# Mutational analysis of an antibody Fv against the Tevenvirinae internal head protein

Target, the internal head protein from Tevenvirinae: MKTYNEFINEAKREMSGKELEAGARAGVEAIESDLAKAFGRVSRVLNQRDVDVNGTRVSINYDPTKGTYYMMVGKDYHKGIKKDKLISKIQDLTK

Starting Fv, numbered sequentially along each chain: VH: QVQLQESGPGLVKPSQTLSLSCTVSGGSILSADYGWSWIRQYPGKGLEWIGYIFGIYNITYNPSLKSRITISQHTSENQFSLKLNSVTVADTAVYYCARLRFIEGRGSYFDIWGQGTMVTVSS VL: QSVLTQPPSASGSPGQSVTISCTGTSSDIGDDSPFSWYQHHPGKAPKLIISENSKRPSGVPDRFSGSKSGNTASLTVSGLQAEDEAEYYCSSKDRGGRIVFGGGTKLTVL

In silico complex, binder last:
């Protein structure tokens, strides 16, 4: 017989749509000040944050299932970005 | 198993707004790896990409149609929609919704398509 | 007019091989932009048959193969069967980030 905690953990294995939306929002909120410090004005679009870097639009999102950021840099897709690497990755891709 | 289904009116009068929905089943519309796109085909002609919504709210339109298009996401219904304003006979087509898979860098492709819905623009 | 050029038609007899080309220009299509191919039988949904230039999705017969050289993609259908009679479209992303389709090739099985 599974314990209550084992049952609850097993039941939370897949995130609901509401949990995904809340996690995505929390992830971009967590980096908003870092984005502003590095790149200036941050545009908020619900669960997305946009910055313009050297004439390139960068649209940043968070994947709560993987715990990593993904983004469009201009027209190119990038994923699997850890929080502590996000700013440097944007700088590298927008040189 | 993810499936897509178009719905909407089959007949629209010129100058009106065409409104279509796509229902996604077997998976969440909220996905880091996928975009959700509209494509159309005029009978006897090729495919034309209309636009997509990617991730949660990144929206990209075909520039040739941009002034008339609105694509929206409806997360609670697991749907996305197309509105095309000021239609003419030239907008008569089969409209498809499709799932767009993104690959690191420039690549993308449509891996799952709906069955399509015919929309006729006529008086 | 599409920035991706395909022959309007192609044909072959059962058991033969047919290759359909899809050519972009370097000014419209970047050298590193991958191509995909779609099979479309009238009245049905288009079906992905080749992604990322040469990858075949699960359920697509191995007689379908794809390749790319520069800005030209090729789809080869070997061991041609009656059910392969369809319209075939290539697709890629242009330098502006727009998704584009070729004009399509009607493949006839003789």
């Amino acid at each position: 017989m599974k314990t209550y905690n084992e049952f609850i953990n097993e039941a939370k294995r897949e995130m609901s749509g509401k949990e995904l939306e809340a996690g995505a929002r929390a992830g971009v909120e967590a980096i908003e000040s870092d984005l502003a410090k590095a790149f200036g004005r941050v545009s908020r679009v619900l669960n997305q944050r946009d910055v313009d870097v050297n004439g390139t639009r960068v649209s940043i999102n968070y994947d709560p299932t993987k715990g990593t950021y993904y983004m469009m840099v201009g027209k190119d897709y990038h994923k699997g970005i850890k929080k502590d690497k996000l700013i440097s990755k944007i700088q590298d891709l927008t040189k | 198993q993810v499936q897509l289904q178009e719905s909407g009116p089959g007949l629209v009068k010129p100058s009106q707004t065409l409104s279509l929905s796509c229902t996604v089943s077997g998976g969440s519309i909220l996905s880091a790896d996928y975009g959700w796109s509209w494509i159309r085909q005029y009978p006897g002609k090729g495919l034309e990409w209309i636009g997509y919504i990617f991730g949660i709210y990144n929206i990209t339109y075909n520039p040739s149609l941009k002034s008339r298009i609105t694509i929206s996401q409806h997360t609670s219904e697991n749907q996305f929609s197309l509105k095309l304003n000021s239609v003419t006979v030239a907008d008569t087509a089969v409209y498809y919704c499709a799932r767009l898979r993104f690959i690191e860098g420039r690549g993308s492709y449509f891996d799952i398509w709906g069955q399509g819905t015919m929309v006729t623009v006529s008086s | 007019q599409s920035v991706l050029t395909q022959p309007p038609s192609a044909s072959g007899s059962p058991g033969q091989s047919v290759t359909i080309s899809c050519t972009g220009t370097s000014s419209d299509i970047g050298d590193d932009s991958p191509f995909s191919w779609y099979q479309h039988h009238p009245g049905k949904a288009p079906k992905l048959i080749i992604s990322e230039n040469s990858k075949r999705p699960s359920g697509v017969p191995d007689r379908f193969s794809g390749s790319k050289s520069g800005n030209t993609a090729s789809l080869t259908v070997s061991g041609l069967q009656a059910e392969d009679e369809a319209e075939y479209y290539c697709s890629s992303k242009d330098r502006g980030g727009r998704i584009v389709f070729g004009g399509g090739t009607k493949l006839t099985v003789l």

All structures and binding effects were computed, and none has been tested by experiment.

## Step 1

Heavy G105→A with light G97→P was predicted to reduce affinity sharply. G105, in CDR-H3, had formed a backbone hydrogen bond with target Y77, while G97, in CDR-L3, grazed target K75. The variant had no reliable pose. Either mutation may have restricted a backbone conformation that glycine allowed.

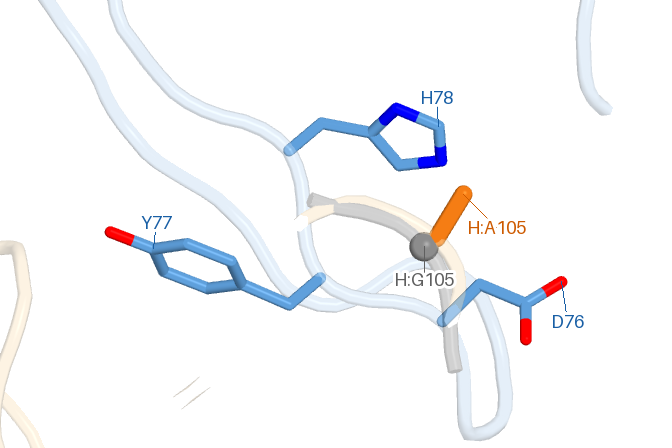
Heavy G105→A beside target D76, Y77 and H78, with the old side chain gray, the new one orange and target residues blue. The close-ups each come from a single predicted structure, whose polar contacts are dashed; the discussion ignores those that don't recur across predictions.

## Step 2

Introducing heavy S28→G and light G97→R loosened the working design's modelled grip. Heavy position 28, in CDR-H1, lost its faint contact with target L20. The arginine packed against target R57, M72 and G74 and hydrogen-bonded to their backbones, but these additions did not yield a net gain.

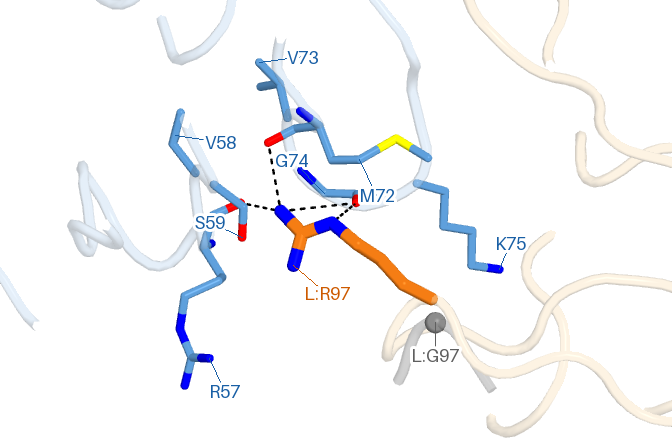
Light G97→R near target R57, M72 and G74, with the old binder laid onto the new pose.

## Step 3

With heavy D33→E and R106→S, predicted engagement remained about steady, and neither mutation was kept. The longer acid retained the salt bridge to target K79 but lost the bonds to target K66 and Y77. Serine gave up the salt bridge to target D76. A new hydrogen bond from light K93 to the target K75 backbone may have compensated.

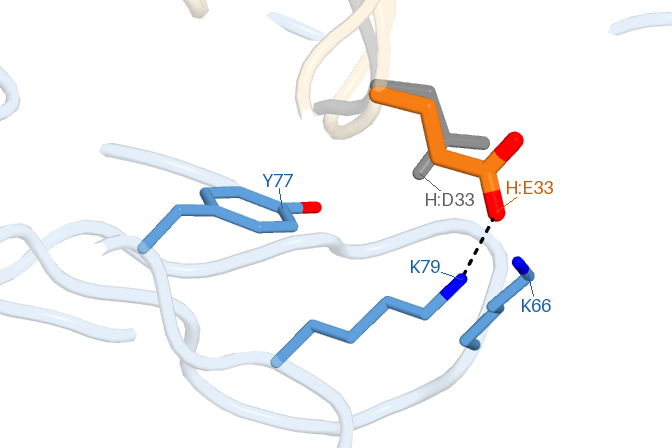
Heavy D33→E with target K66, Y77 and K79.

## Step 4

The heavy A32→S and E104→P variant was expected to bind far worse, and could not be placed confidently. A32 had rested against target D63 and Y70. E104, in CDR-H3, had hydrogen-bonded to target H78 and the K79 backbone, which proline's side chain cannot do.

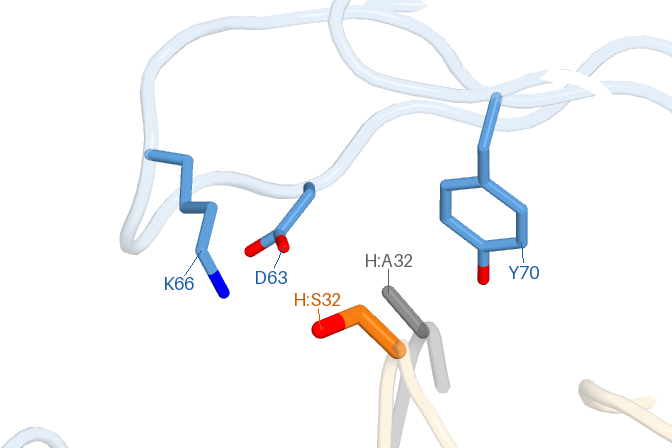
Heavy A32→S near target D63, K66 and Y70, with the variant laid onto the earlier pose.

## Step 5

Light K93→R gave a stronger predicted binder, which became the working design. Lysine had only brushed target K75, whereas arginine hydrogen-bonded to its backbone, plausibly helped by the guanidinium group's reach and multiple donors. Heavy F102 also gained packing against target M72.

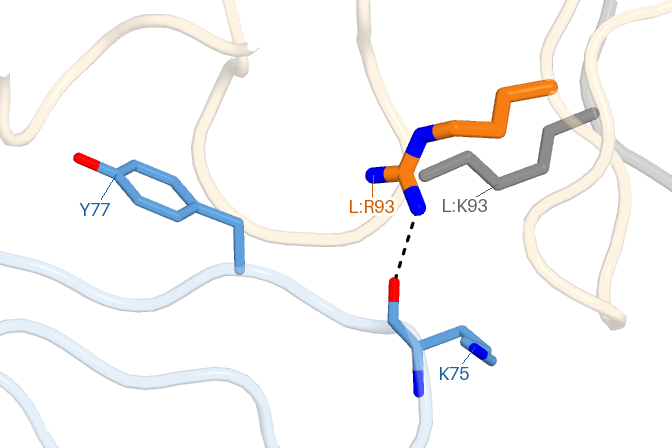
Light K93→R beside target K75 and Y77.

## Step 6

Heavy L30→H with E104→V was computed to be strongly affinity-reducing, with no dependable pose. L30 had lain against the target helix at L20 and E21, and histidine made this position more polar. Valine removed the carboxylate facing target H78. Their effects could not be separated.

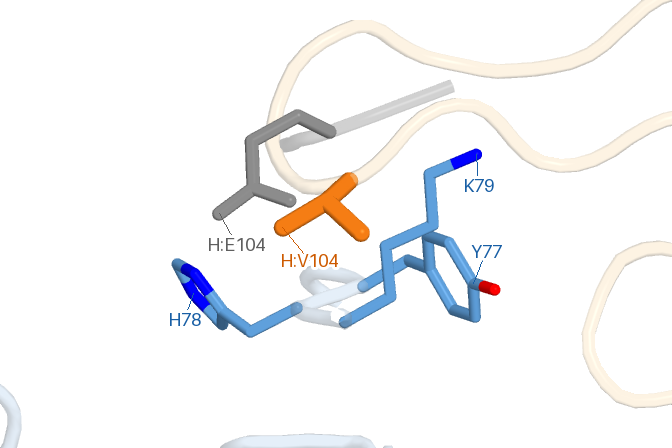
Heavy E104→V near target Y77, H78 and K79, with the variant laid onto the earlier pose.

## Step 7

Grafting heavy I56→E and E104→P onto the working design weakened its predicted hold and changed the pose. Position 56, in CDR-H2, left target N47 and hydrogen-bonded to target Y70 and Y77. Proline packed against target V45, suggesting that CDR-H3 had lost its anchor at target H78 and K79.

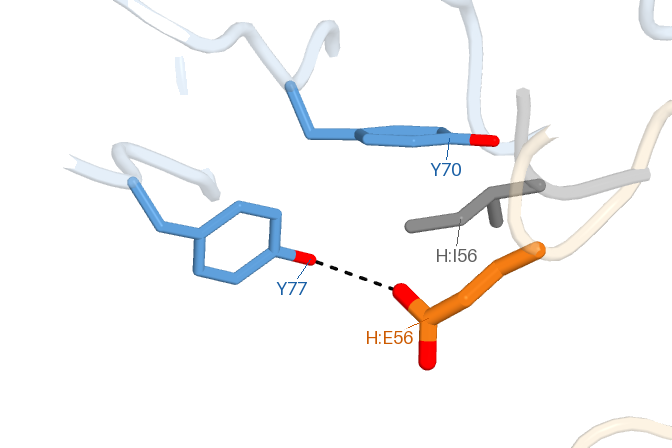
Heavy I56→E with target Y70 and Y77, with the old binder laid onto the new pose.

## Step 8

With heavy E104→I alone, predicted engagement fell steeply and no credible pose emerged. This isolated position 104: a hydrophobic side chain apparently could not substitute for glutamate's hydrogen bonds to target H78 and the K79 backbone.

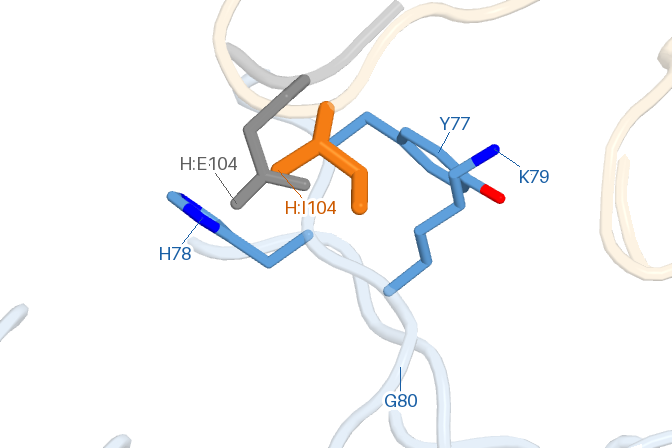
Heavy E104→I near target H78, K79 and G80, with the variant laid onto the earlier pose.

## Step 9

The heavy I56→E and light G96→Q variant was predicted to bind better, and both mutations were carried forward. Glutamate turned packing against target N47 into a hydrogen bond, suiting that polar amide. Glutamine, like glycine, only skimmed target K75. The contacts pointed toward E56, although no variant isolated it.

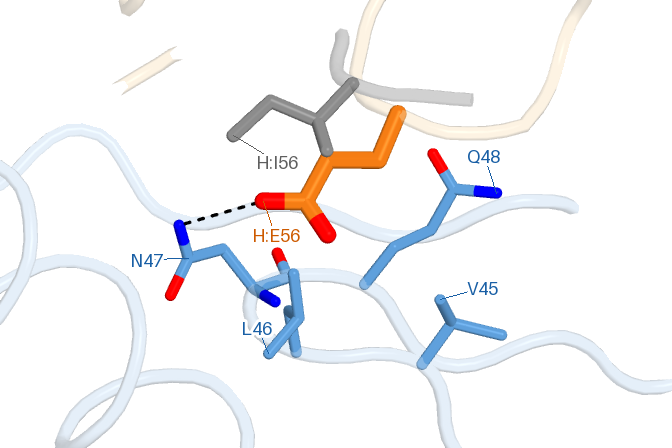
Heavy I56→E beside target V45, L46, N47 and Q48.

## Step 10

Heavy S28→G alone produced a much weaker predicted binder than the working design. Only a marginal contact with target L20 disappeared, too little to explain the decline. Glycine may have made CDR-H1 more flexible.

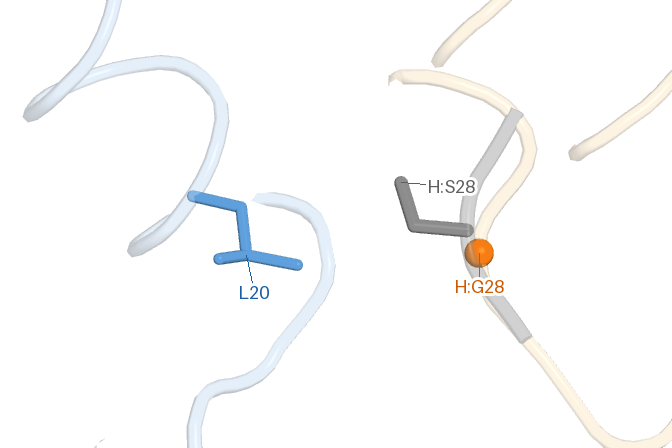
Heavy S28→G near target L20.

## Step 11

Heavy F54→V with G55→K lowered the computed affinity. F54, in CDR-H2, had packed against target Y70, M72 and Y77, a surface that valine seemed too short to reach. Lysine made only glancing contacts. Heavy D33 also lost its salt bridge to target K79, and heavy E56 its hydrogen bond to target N47.

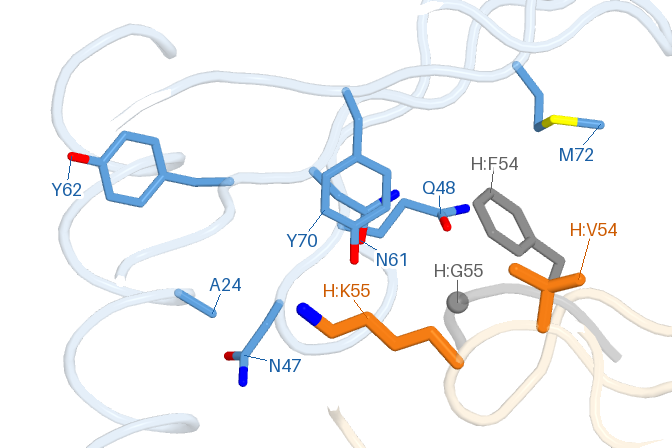
Heavy F54→V and G55→K among target N47, N61, Y70 and M72.

## Step 12

Adding heavy Y57→N and E104→F greatly loosened the modelled grip, leaving the pose uncertain. Y57 had packed against target V45 and Q48. Its role was not isolated, and losing the hydrogen bonds of E104 could have been enough, as step 8 suggested.

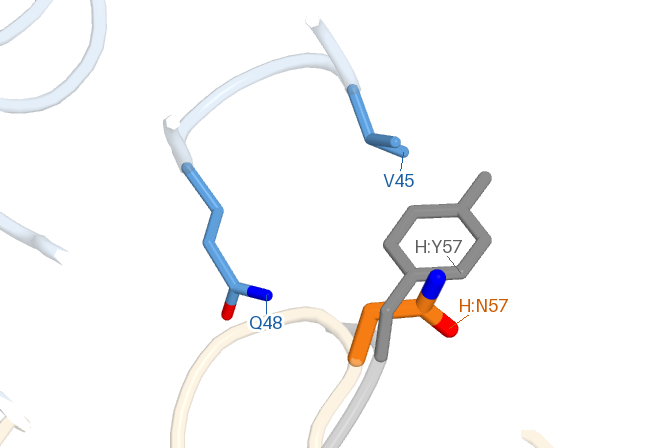
Heavy Y57→N near target V45 and Q48, with the variant laid onto the earlier pose.

## Step 13

With heavy I103→W, predicted engagement faded markedly and no trustworthy pose was found. Isoleucine had scarcely contacted target Y77, so lost contacts offered little explanation. The bulky indole may have disturbed the neighboring heavy F102 and E104.

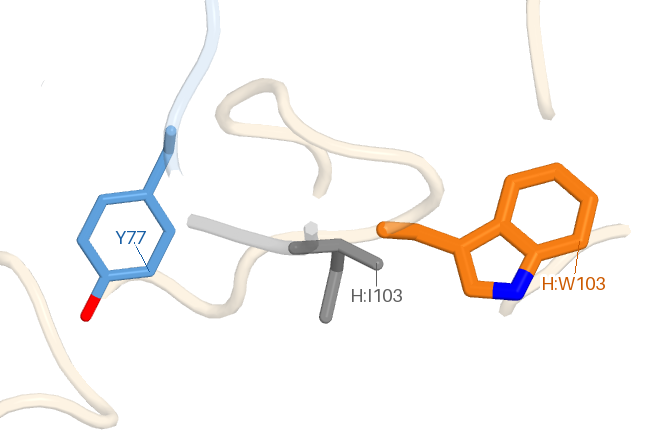
Heavy I103→W near target Y77.

## Step 14

The heavy A32→L and G105→T variant was expected to bind worse. Leucine retained contact with target D63 but not Y70. Threonine preserved the backbone bond to target Y77 and packed against target D76. Despite added CDR-H2 packing, heavy E104 lost its hydrogen bond to target H78, perhaps because the larger residues shifted the loops.

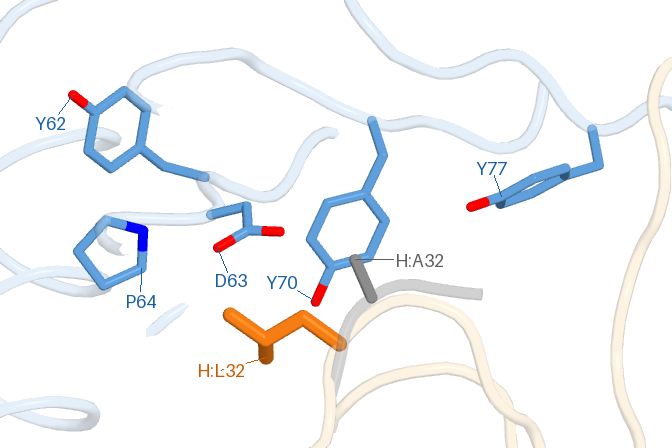
Heavy A32→L among target D63, P64, Y70 and Y77.

## Step 15

Heavy F54→Y with light G97→E made a far weaker predicted binder, without a convincing pose. Tyrosine's hydroxyl may have fitted poorly among target Y70, M72 and Y77. Alternatively, the light-chain loop may have needed its glycine near target K75.

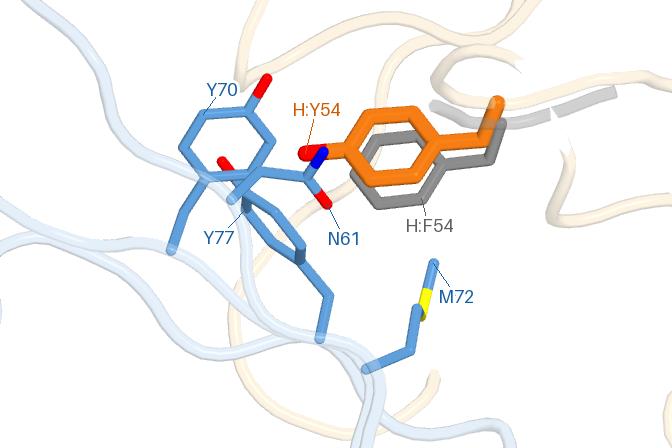
Heavy F54→Y near target Y70, M72 and Y77, with the variant laid onto the earlier pose.

## Step 16

Heavy F54→R with G55→T was predicted to reduce affinity severely. Arginine kept only target Y77 of phenylalanine's three partners, and heavy F102 lost contact with target M72. Threonine remained peripheral to target Q48 and N61. A charged side chain probably suited this largely nonpolar patch poorly.

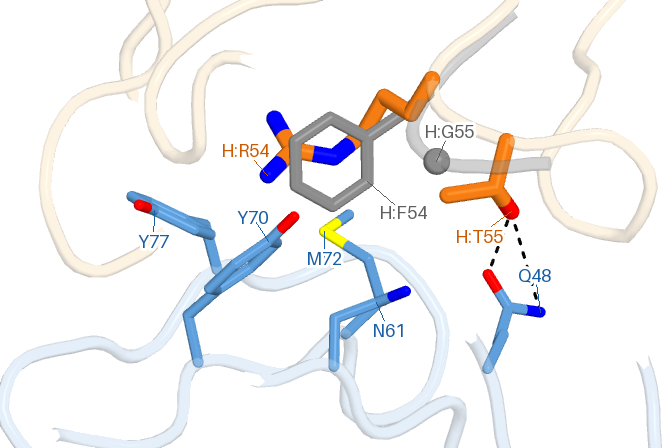
Heavy F54→R and G55→T among target Q48, N61, Y70, M72 and Y77.

## Step 17

Introducing heavy S31→T and Y57→E tightened the modelled grip, and the variant became the working design. Position 31 lost its slight contact with target Y70. Glutamate still packed against target V45 and formed backbone hydrogen bonds to target Q48 and R57, despite lying near the like-charged target D50. Heavy F54 gained a backbone bond to target Q48 and packing against target S59 and M71. CDR-H2 appeared to sit more closely, though neither mutation could be credited alone.

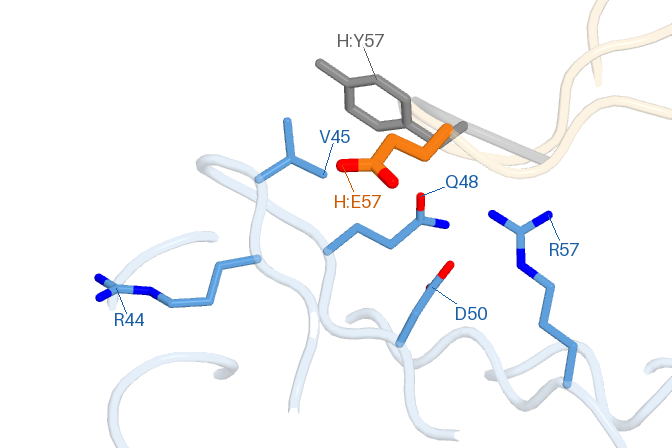
Heavy Y57→E with target V45, Q48, D50 and R57.

## Step 18

With heavy F54→I and G55→H, predicted engagement dropped sharply. Isoleucine retained only target M72 from phenylalanine's broad footprint. Histidine packed against target V45 and hydrogen-bonded to target Q48, but heavy E56 lost its contact with target V45 and its hydrogen bonds to target N47. The new contacts seemingly came at the expense of better ones.

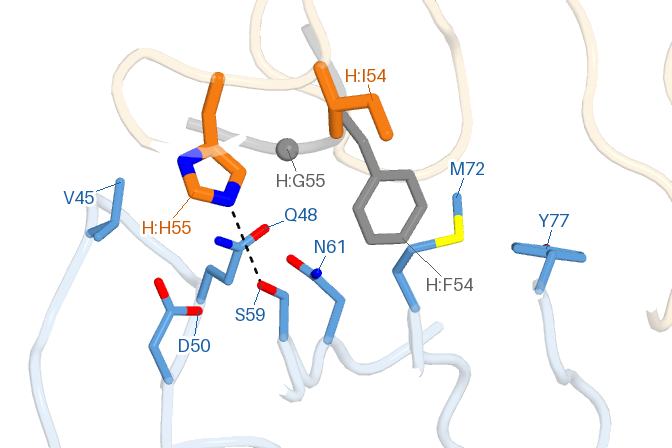
Heavy F54→I and G55→H among target V45, Q48, M72 and Y77.

## The resulting design and the target's preferences

The best design arose in step 17 and carried heavy S31→T, I56→E and Y57→E with light K93→R and G96→Q. It had a confidently modelled interface and was predicted to bind far better than the starting Fv.

Its sequence was: VH: QVQLQESGPGLVKPSQTLSLSCTVSGGSILTADYGWSWIRQYPGKGLEWIGYIFGEENITYNPSLKSRITISQHTSENQFSLKLNSVTVADTAVYYCARLRFIEGRGSYFDIWGQGTMVTVSS VL: QSVLTQPPSASGSPGQSVTISCTGTSSDIGDDSPFSWYQHHPGKAPKLIISENSKRPSGVPDRFSGSKSGNTASLTVSGLQAEDEAEYYCSSRDRQGRIVFGGGTKLTVL

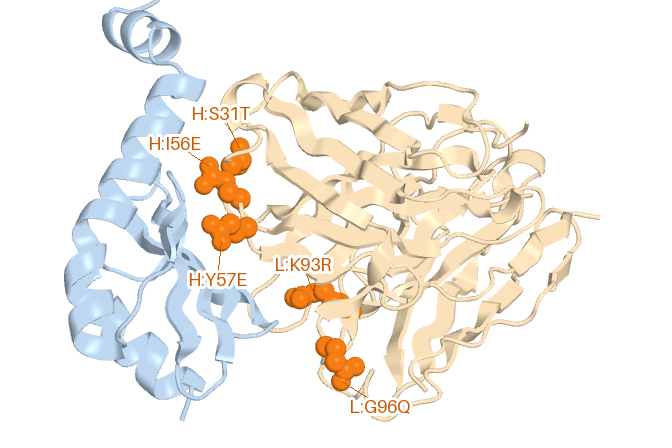
The final complex, with the target pale blue, the binder pale orange and side chains that differ from the start as orange spheres.

The predictions favored an aromatic core with polar anchors around it. Heavy F54 and F102 covered target M72 and Y77, while heavy E104 and the G105 backbone held the target strand from Y77 to K79. Every variant replacing F54 or E104 fared worse, although only E104 was mutated alone.

Around this core, the models favored glutamates at heavy 56 and 57, along target V45 to Q48, and arginine at light 93, facing the target K75 backbone. Heavy D33 and R106 supplied complementary charges for target K79 and D76, but their joint replacement was tolerated.

The predictions argued against nonpolar residues at heavy 104, tryptophan at heavy 103 and glycine at heavy 28. More tentatively, since the evidence came from paired mutations, they favored keeping heavy A32 small and retaining the glycines at heavy 55, heavy 105 and light 97.